The target is a bacterial PIN family protein, the putative toxin component of a toxin-antitoxin system.

Target sequence: MIKIILDSNVIISGIVFGGKPRELLSHIVEGRLTLYLSKFIVDEILEILKRKFKYTQPMLFAVETELLSISVIIEPDNEINYIADDEDDNKILECAVSGGCDYIISGDHHLLSIAKYESIEIKSVSDFLDTI

Starting nanobody, numbered sequentially along the chain: QVQLVESGGGLVQPGGSLRLSCAASGFTVSNYEMAWFRQAPGKEREGVSWLMWFASLRTYVDSVKDRFTISRHNANNTVYLQMNMLKPEDTAIYYCAAAREYSFDFDESIVDYWGQGTQVTVSS

Structure prediction before any mutation:
Amino acid sequence: MIKIILDSNVIISGIVFGGKPRELLSHIVEGRLTLYLSKFIVDEILEILKRKFKYTQPMLFAVETELLSISVIIEPDNEINYIADDEDDNKILECAVSGGCDYIISGDHHLLSIAKYESIEIKSVSDFLDTI
Amino acid sequence: QVQLVESGGGLVQPGGSLRLSCAASGFTVSNYEMAWFRQAPGKEREGVSWLMWFASLRTYVDSVKDRFTISRHNANNTVYLQMNMLKPEDTAIYYCAAAREYSFDFDESIVDYWGQGTQVTVSS
């Protein structure tokens, strides 16, 4: 089964707006892909939903519960400082390496410009959906 | 072609119960934001209940909290509204709705598909 990590904005886009990010999330929800997350990524999603989209505490609890139920939660124990001046993107790399993920799915230009880190391919949502 | 068909409406005495059904065809209810709206005589249509796509969160207008329950049954592509402890002020045409986005404030402008409606009348 393909192991993937999504950046926070891909997940938020699927939850809030739909489109191709939601199509990708539906594959995960239906168990066709294995999503990896860390506590850092989950907390970032919840913070953005609260601050930008004004989610209430019951809504945040429901989102957190679903994220935990559909993903493998990992806590990386090795730091990665590959991307200068972008600690959040390095956190994505740390999670992907620690989980042995096949893909990172992101819209972030910094991550996308790497294209591949070790054996991990970095793709946009659209490009990834075209490969599966 | 997309279709939403409501059923289960009717006449009931105050304190009674009804279960509304919304059978969907042309799409899968588990992939849409599903909701119930109602329109009382002489009033504008209002949201009643919303079922969040991503999580199992159910939202209700304050006047129906603890009396109404929205649910879905994916195997038969149907959404339900269980209405308990019905009051005369619950009298309305009830509409099933499906949207690509969700709105916790029951914004009708995002609704893609509407059912025809089913009449609920609460009267002694």

All structures and binding effects described here were computed, and only experiments could confirm them.

The first mutant was F54→T + Y102→F + F104→L. In the binder's CDR2, F54 had rested against target I15, V63, E66, L67 and I70; in CDR3, F104 had touched target M59, while Y102 had no stable partner. Predicted affinity decreased sharply, and the complex could not be modelled reliably. Losing a large ring from a mostly hydrophobic patch was a plausible cause, though the three effects could not be separated.

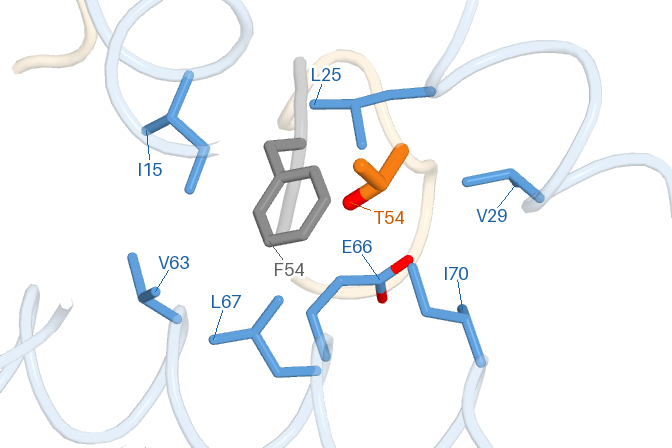
F54→T beside target I15, L25, V29, V63, E66, L67 and I70, with the old side chain gray, the new one orange and target residues blue. The close-ups each come from a single predicted structure, whose polar contacts are dashed; the text counts only contacts that most of the models share.

N31→T changed a CDR1 residue that made no lasting contact with the target. Predicted affinity increased, and this mutant became the running best. The backbone of T31 now hydrogen-bonded to target R22, and binder W53 gained hydrogen bonds to the backbone of target G14 and I15. Since none of these bonds used the threonine side chain, it probably acted by adjusting how the loops sat.

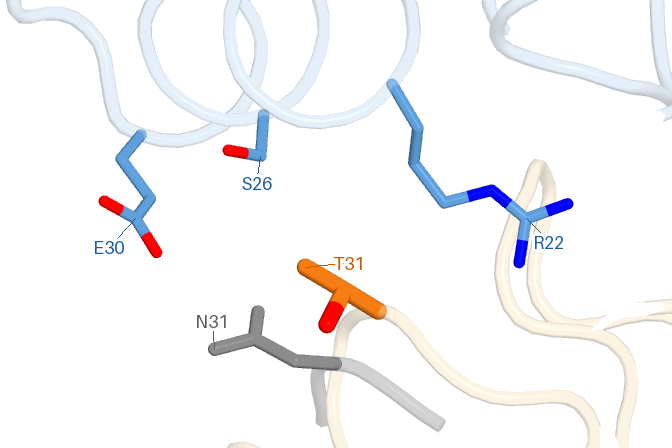
N31→T near target R22, S26 and E30.

R100→S replaced a CDR3 arginine whose backbone hydrogen-bonded to target R22. The change was expected to help and was carried forward. Serine kept the same bond, suggesting that a small, uncharged side chain was easier to accommodate beside the target's arginine than a long, positive one.

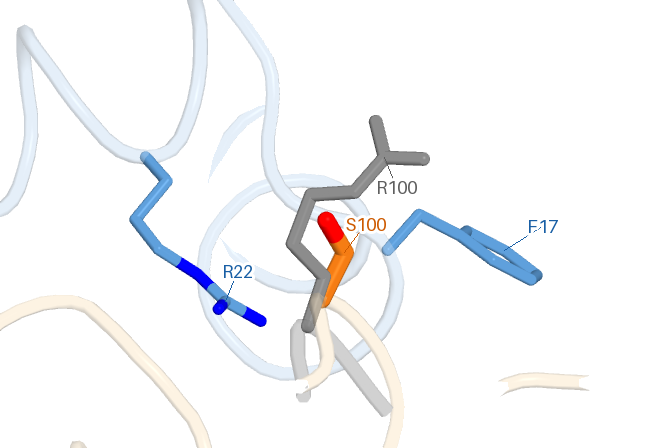
R100→S near target F17 and R22.

Next came F54→L + L57→V + Y102→D. In the running best, F54 also reached target L25, and both L57 in CDR2 and Y102 leaned on target M59. The combination was expected to hurt badly, and no dependable binding mode emerged. Two hydrophobic side chains had shrunk and an aromatic one had become an acid, any of which might have loosened the fit.

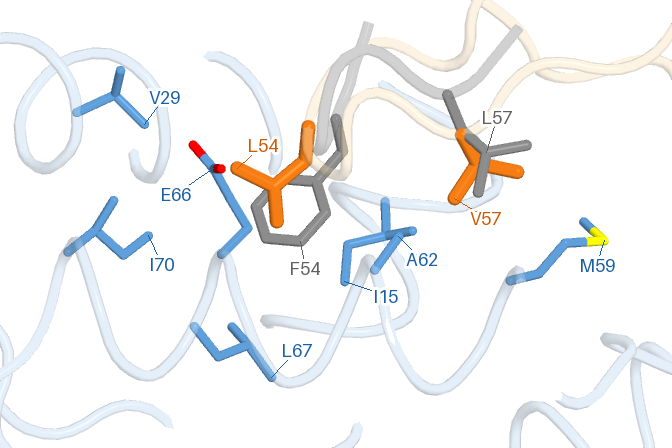
F54→L + L57→V with target I15, V29, M59, A62, E66, L67 and I70.

F106→G removed a CDR3 ring that had no consistent target contact. Predicted affinity was essentially unchanged, so the running best stood. Glycine made no contact either. Elsewhere, binder E33 lost its salt bridge to target R22, and binder W53 drew away from target G14 and S26, apparently at little net cost.

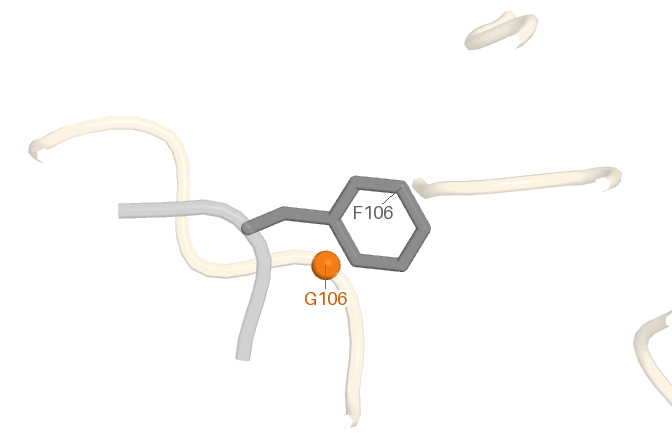
F106→G, with no target residue close enough to be drawn.

S100→F put an aromatic ring on the residue whose backbone bonded to target R22. Predicted affinity fell steeply. That bond survived and binder T31 gained side contact with R22, but binder W53, A55 and E101 lost their contacts with target G14, E66 and F17, respectively. The bulky ring probably displaced its neighbors, consistent with serine's earlier advantage over arginine.

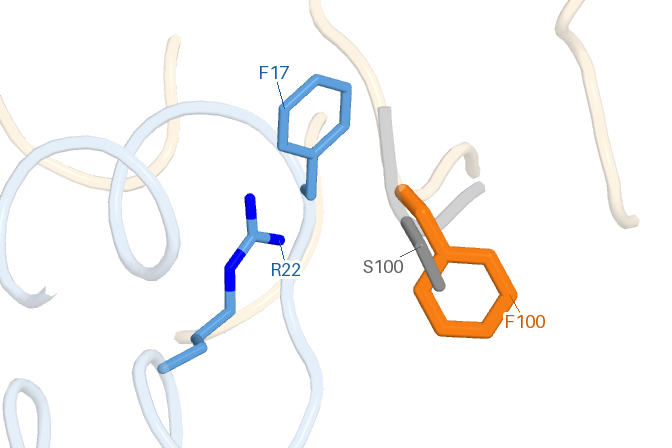
S100→F near target F17 and R22.

E33→D shortened the CDR1 acid that formed the salt bridge with target R22. This was expected to hurt, and glutamate was retained. Aspartate only grazed R22, presumably because it was one methylene shorter. The missing bridge may not have been the whole explanation, since the F106→G mutant had tolerated its loss.

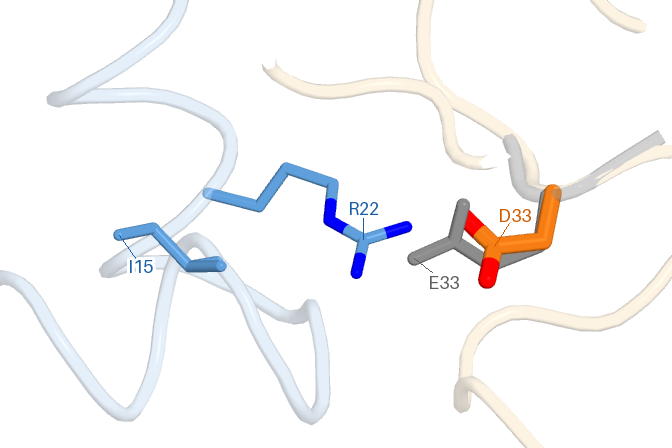
E33→D near target I15 and R22.

The following mutant combined L57→I + F104→G + V111→I. L57 had contacted target M59, whereas the CDR3 residues F104 and V111 had no regular partners in the running best. Predicted affinity increased, and all three replacements were carried forward. I57 touched both M59 and A62 on the target helix, G104 and I111 stayed clear of the target, and the salt bridge from binder E33 disappeared. A closer fit at position 57 was plausible, but this mutant alone could not assign the credit.

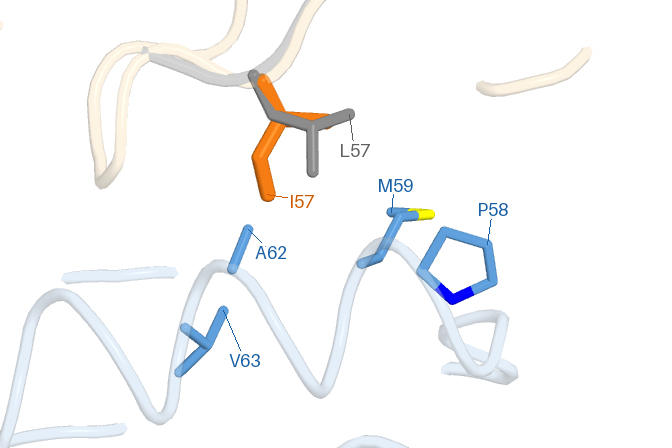
L57→I beside target P58, M59, A62 and V63.

W53→H + A55→R + S100→V altered CDR2 and CDR3 together. W53 had hydrogen-bonded to the backbone of target G14 and I15 and nestled against those residues, R22, L25 and S26. A55 had lain against target A62 and E66, and the S100 backbone had bonded to target R22. Predicted affinity decreased greatly, and the binder's placement became uncertain. Histidine offered less surface than tryptophan, while arginine and valine added bulk, so several causes were possible.

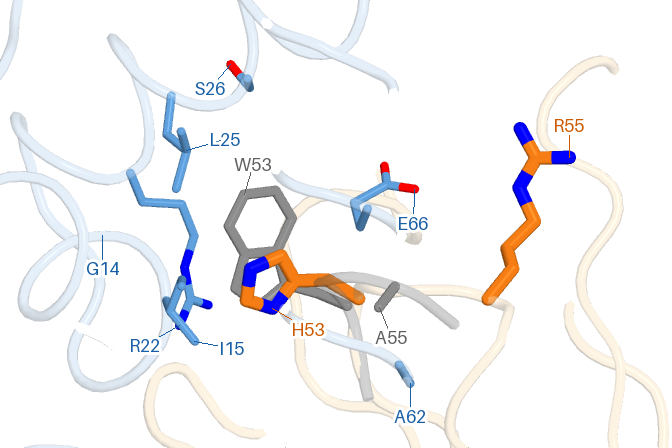
W53→H + A55→R, laid onto the earlier design's pose, with target G14, I15, R22, L25, S26, A62 and E66.

Y102→E exchanged the ring lying against target M59 for an acid. It was expected to hurt considerably. E102 instead touched target V16 and formed a backbone-to-backbone hydrogen bond with it, and the salt bridge from binder E33 returned. However, binder M52 lost contact with target M59, and binder W53 no longer pressed against target G14 and I15. The new polar bonds apparently could not repay the lost nonpolar contact.

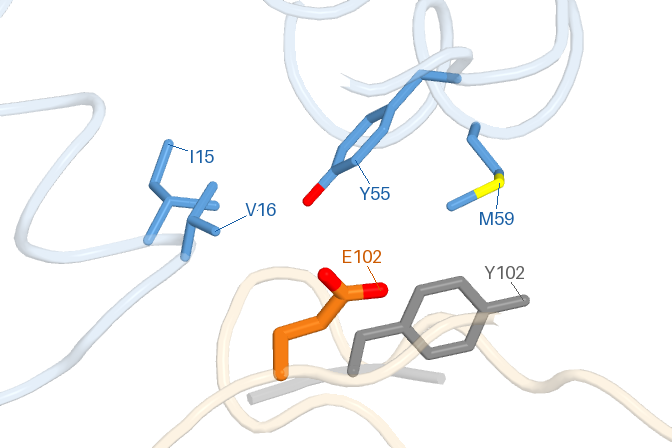
Y102→E among target I15, V16, Y55 and M59.

A55→W enlarged the small CDR2 residue facing target A62 and E66. Predicted affinity dropped markedly, with no trustworthy model of the complex. Because this was a single replacement, it suggested that the space against the helix could hold a methyl group but not an indole ring.

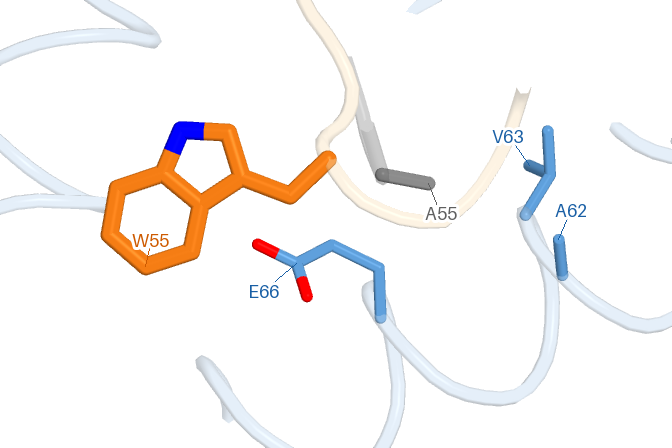
A55→W, laid onto the earlier design's pose, beside target A62, V63 and E66.

I57→L restored the original residue where isoleucine had touched target M59 and A62. Predicted affinity decreased. Leucine reached the same two residues, although binder W53 lost its close fit against target G14. The contacts did little to explain the difference, but the reversal supported a contribution from I57 to the earlier three-part gain.

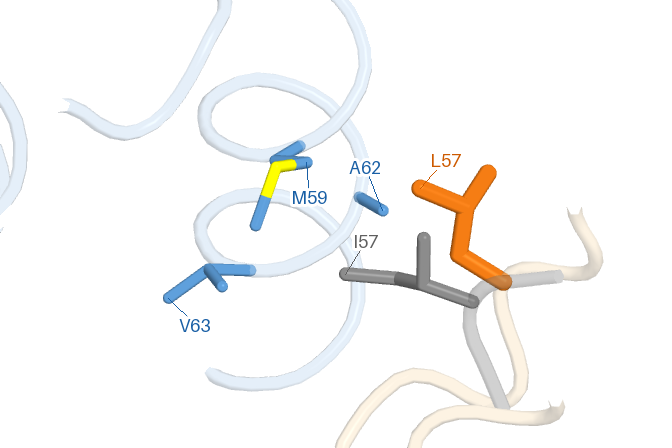
I57→L beside target M59, A62 and V63.

T31→E + Y32→R + Y102→R introduced three charges. In CDR1, the T31 backbone had bonded to target R22 and Y32 had brushed it, while Y102 had rested on target M59. The set was expected to hurt severely. E31 and R32 only skimmed R22, and R102 lay against target Y55 and M59. Binder W53 lost both hydrogen bonds to the target backbone and its contact with G14. The loss of these bonds and the one from position 31 probably mattered, though no single replacement could be blamed.

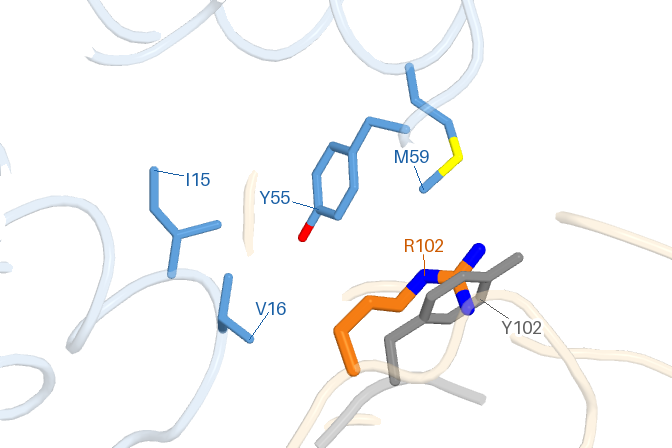
Y102→R among target I15, V16, Y55 and M59.

E101→Q neutralized the CDR3 residue lying against target F17. It was expected neither to help nor to hurt and was not adopted. Glutamine preserved the contact, suggesting that the side chain's shape mattered more here than its charge.

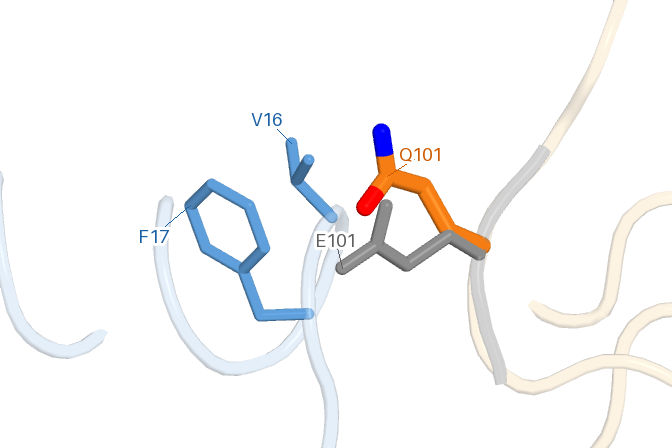
E101→Q near target V16 and F17.

In Y32→F + E33→M + I57→L, the replaced Y32 had lightly touched target R22, E33 had grazed target I15 and R22, and I57 had contacted target M59 and A62. Predicted affinity decreased substantially. F32 still brushed R22, M33 had no stable partner, and L57 kept only M59. Binder Y102 gained a backbone hydrogen bond with target V16, but binder M52 and A55 parted from target Y55 and E66, respectively. Leucine alone had been less costly, so the CDR1 replacements probably added to the damage.

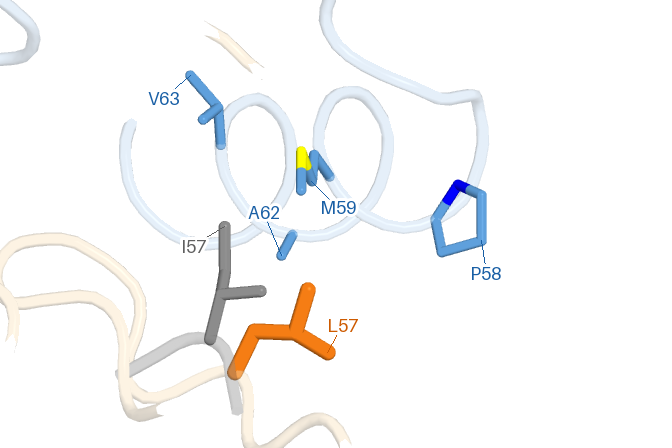
I57→L beside target P58, M59, A62 and V63.

I57→H placed a polar ring where isoleucine met target M59 and A62. Predicted affinity held roughly steady, and isoleucine stayed. Histidine kept both contacts and added target P58, suggesting that this position depended more on fit than on hydrophobicity alone.

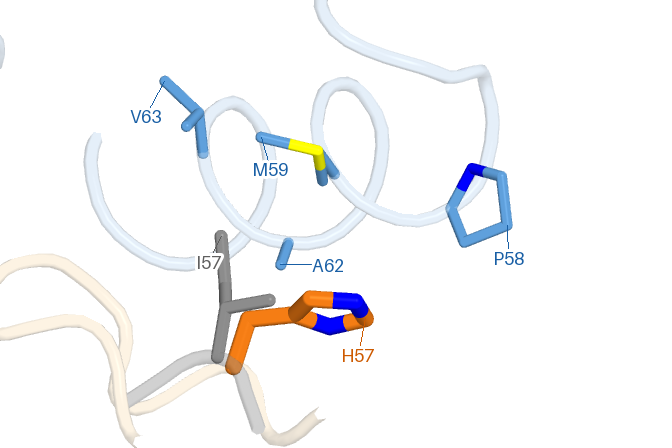
I57→H beside target P58, M59, A62 and V63.

W53→I + F54→K + E101→Y replaced both CDR2 aromatics and the residue touching target F17. W53 had spanned target G14, I15, R22, L25 and S26, and F54 had covered target I15, L25, V63, E66, L67 and I70. A large decrease in affinity was predicted, and the binder found no convincing position. Isoleucine lacked tryptophan's hydrogen-bond donor, and lysine brought a charge to a largely nonpolar patch; both were likely liabilities, although neither was tested alone.

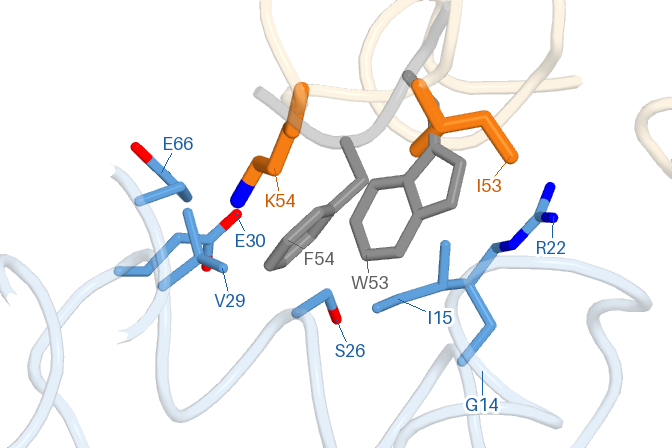
W53→I + F54→K, laid onto the earlier design's pose, with target G14, I15, R22, S26, V29, E30 and E66.

The best design overall carried N31→T + L57→I + R100→S + F104→G + V111→I. Its predicted affinity was far higher than that of the starting nanobody, and its interface was modelled with confidence.

Final sequence: QVQLVESGGGLVQPGGSLRLSCAASGFTVSTYEMAWFRQAPGKEREGVSWLMWFASIRTYVDSVKDRFTISRHNANNTVYLQMNMLKPEDTAIYYCAAASEYSGDFDESIIDYWGQGTQVTVSS

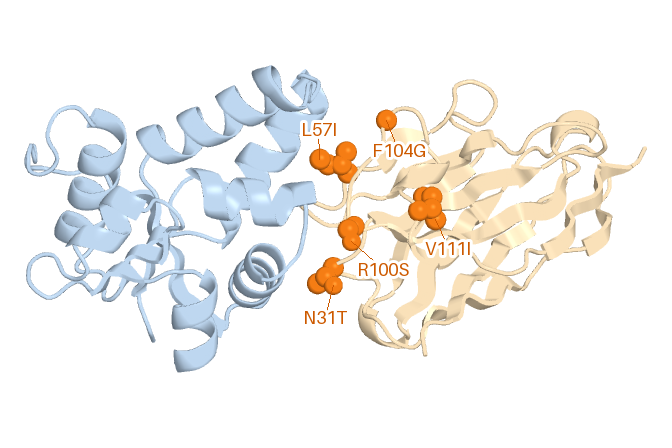
The final complex, with the target pale blue, the binder pale orange and side chains that differ from the start as orange spheres.

Against this target, the predictions favored an interface built around two large CDR2 aromatics. Binder W53 bonded to the backbone of target G14 and I15, while binder F54 covered the patch formed by target I15, L25, V63, E66, L67 and I70. Every mutant that replaced either fared much worse, though always alongside other changes. Around them, the models favored a small residue at binder position 55, isoleucine or histidine at 57, and tyrosine at 102, which shared target M59 with binder M52 and I57.

Target R22 was best met by backbone hydrogen bonds from binder T31 and a small residue at 100, such as serine. Glutamate was preferred to aspartate at binder position 33, although its salt bridge was dispensable, and either glutamate or glutamine at 101 suited target F17. The predictions argued against bulk at binder positions 55 and 100, an acid at 102, and new polar contacts gained at the expense of the CDR2 fit.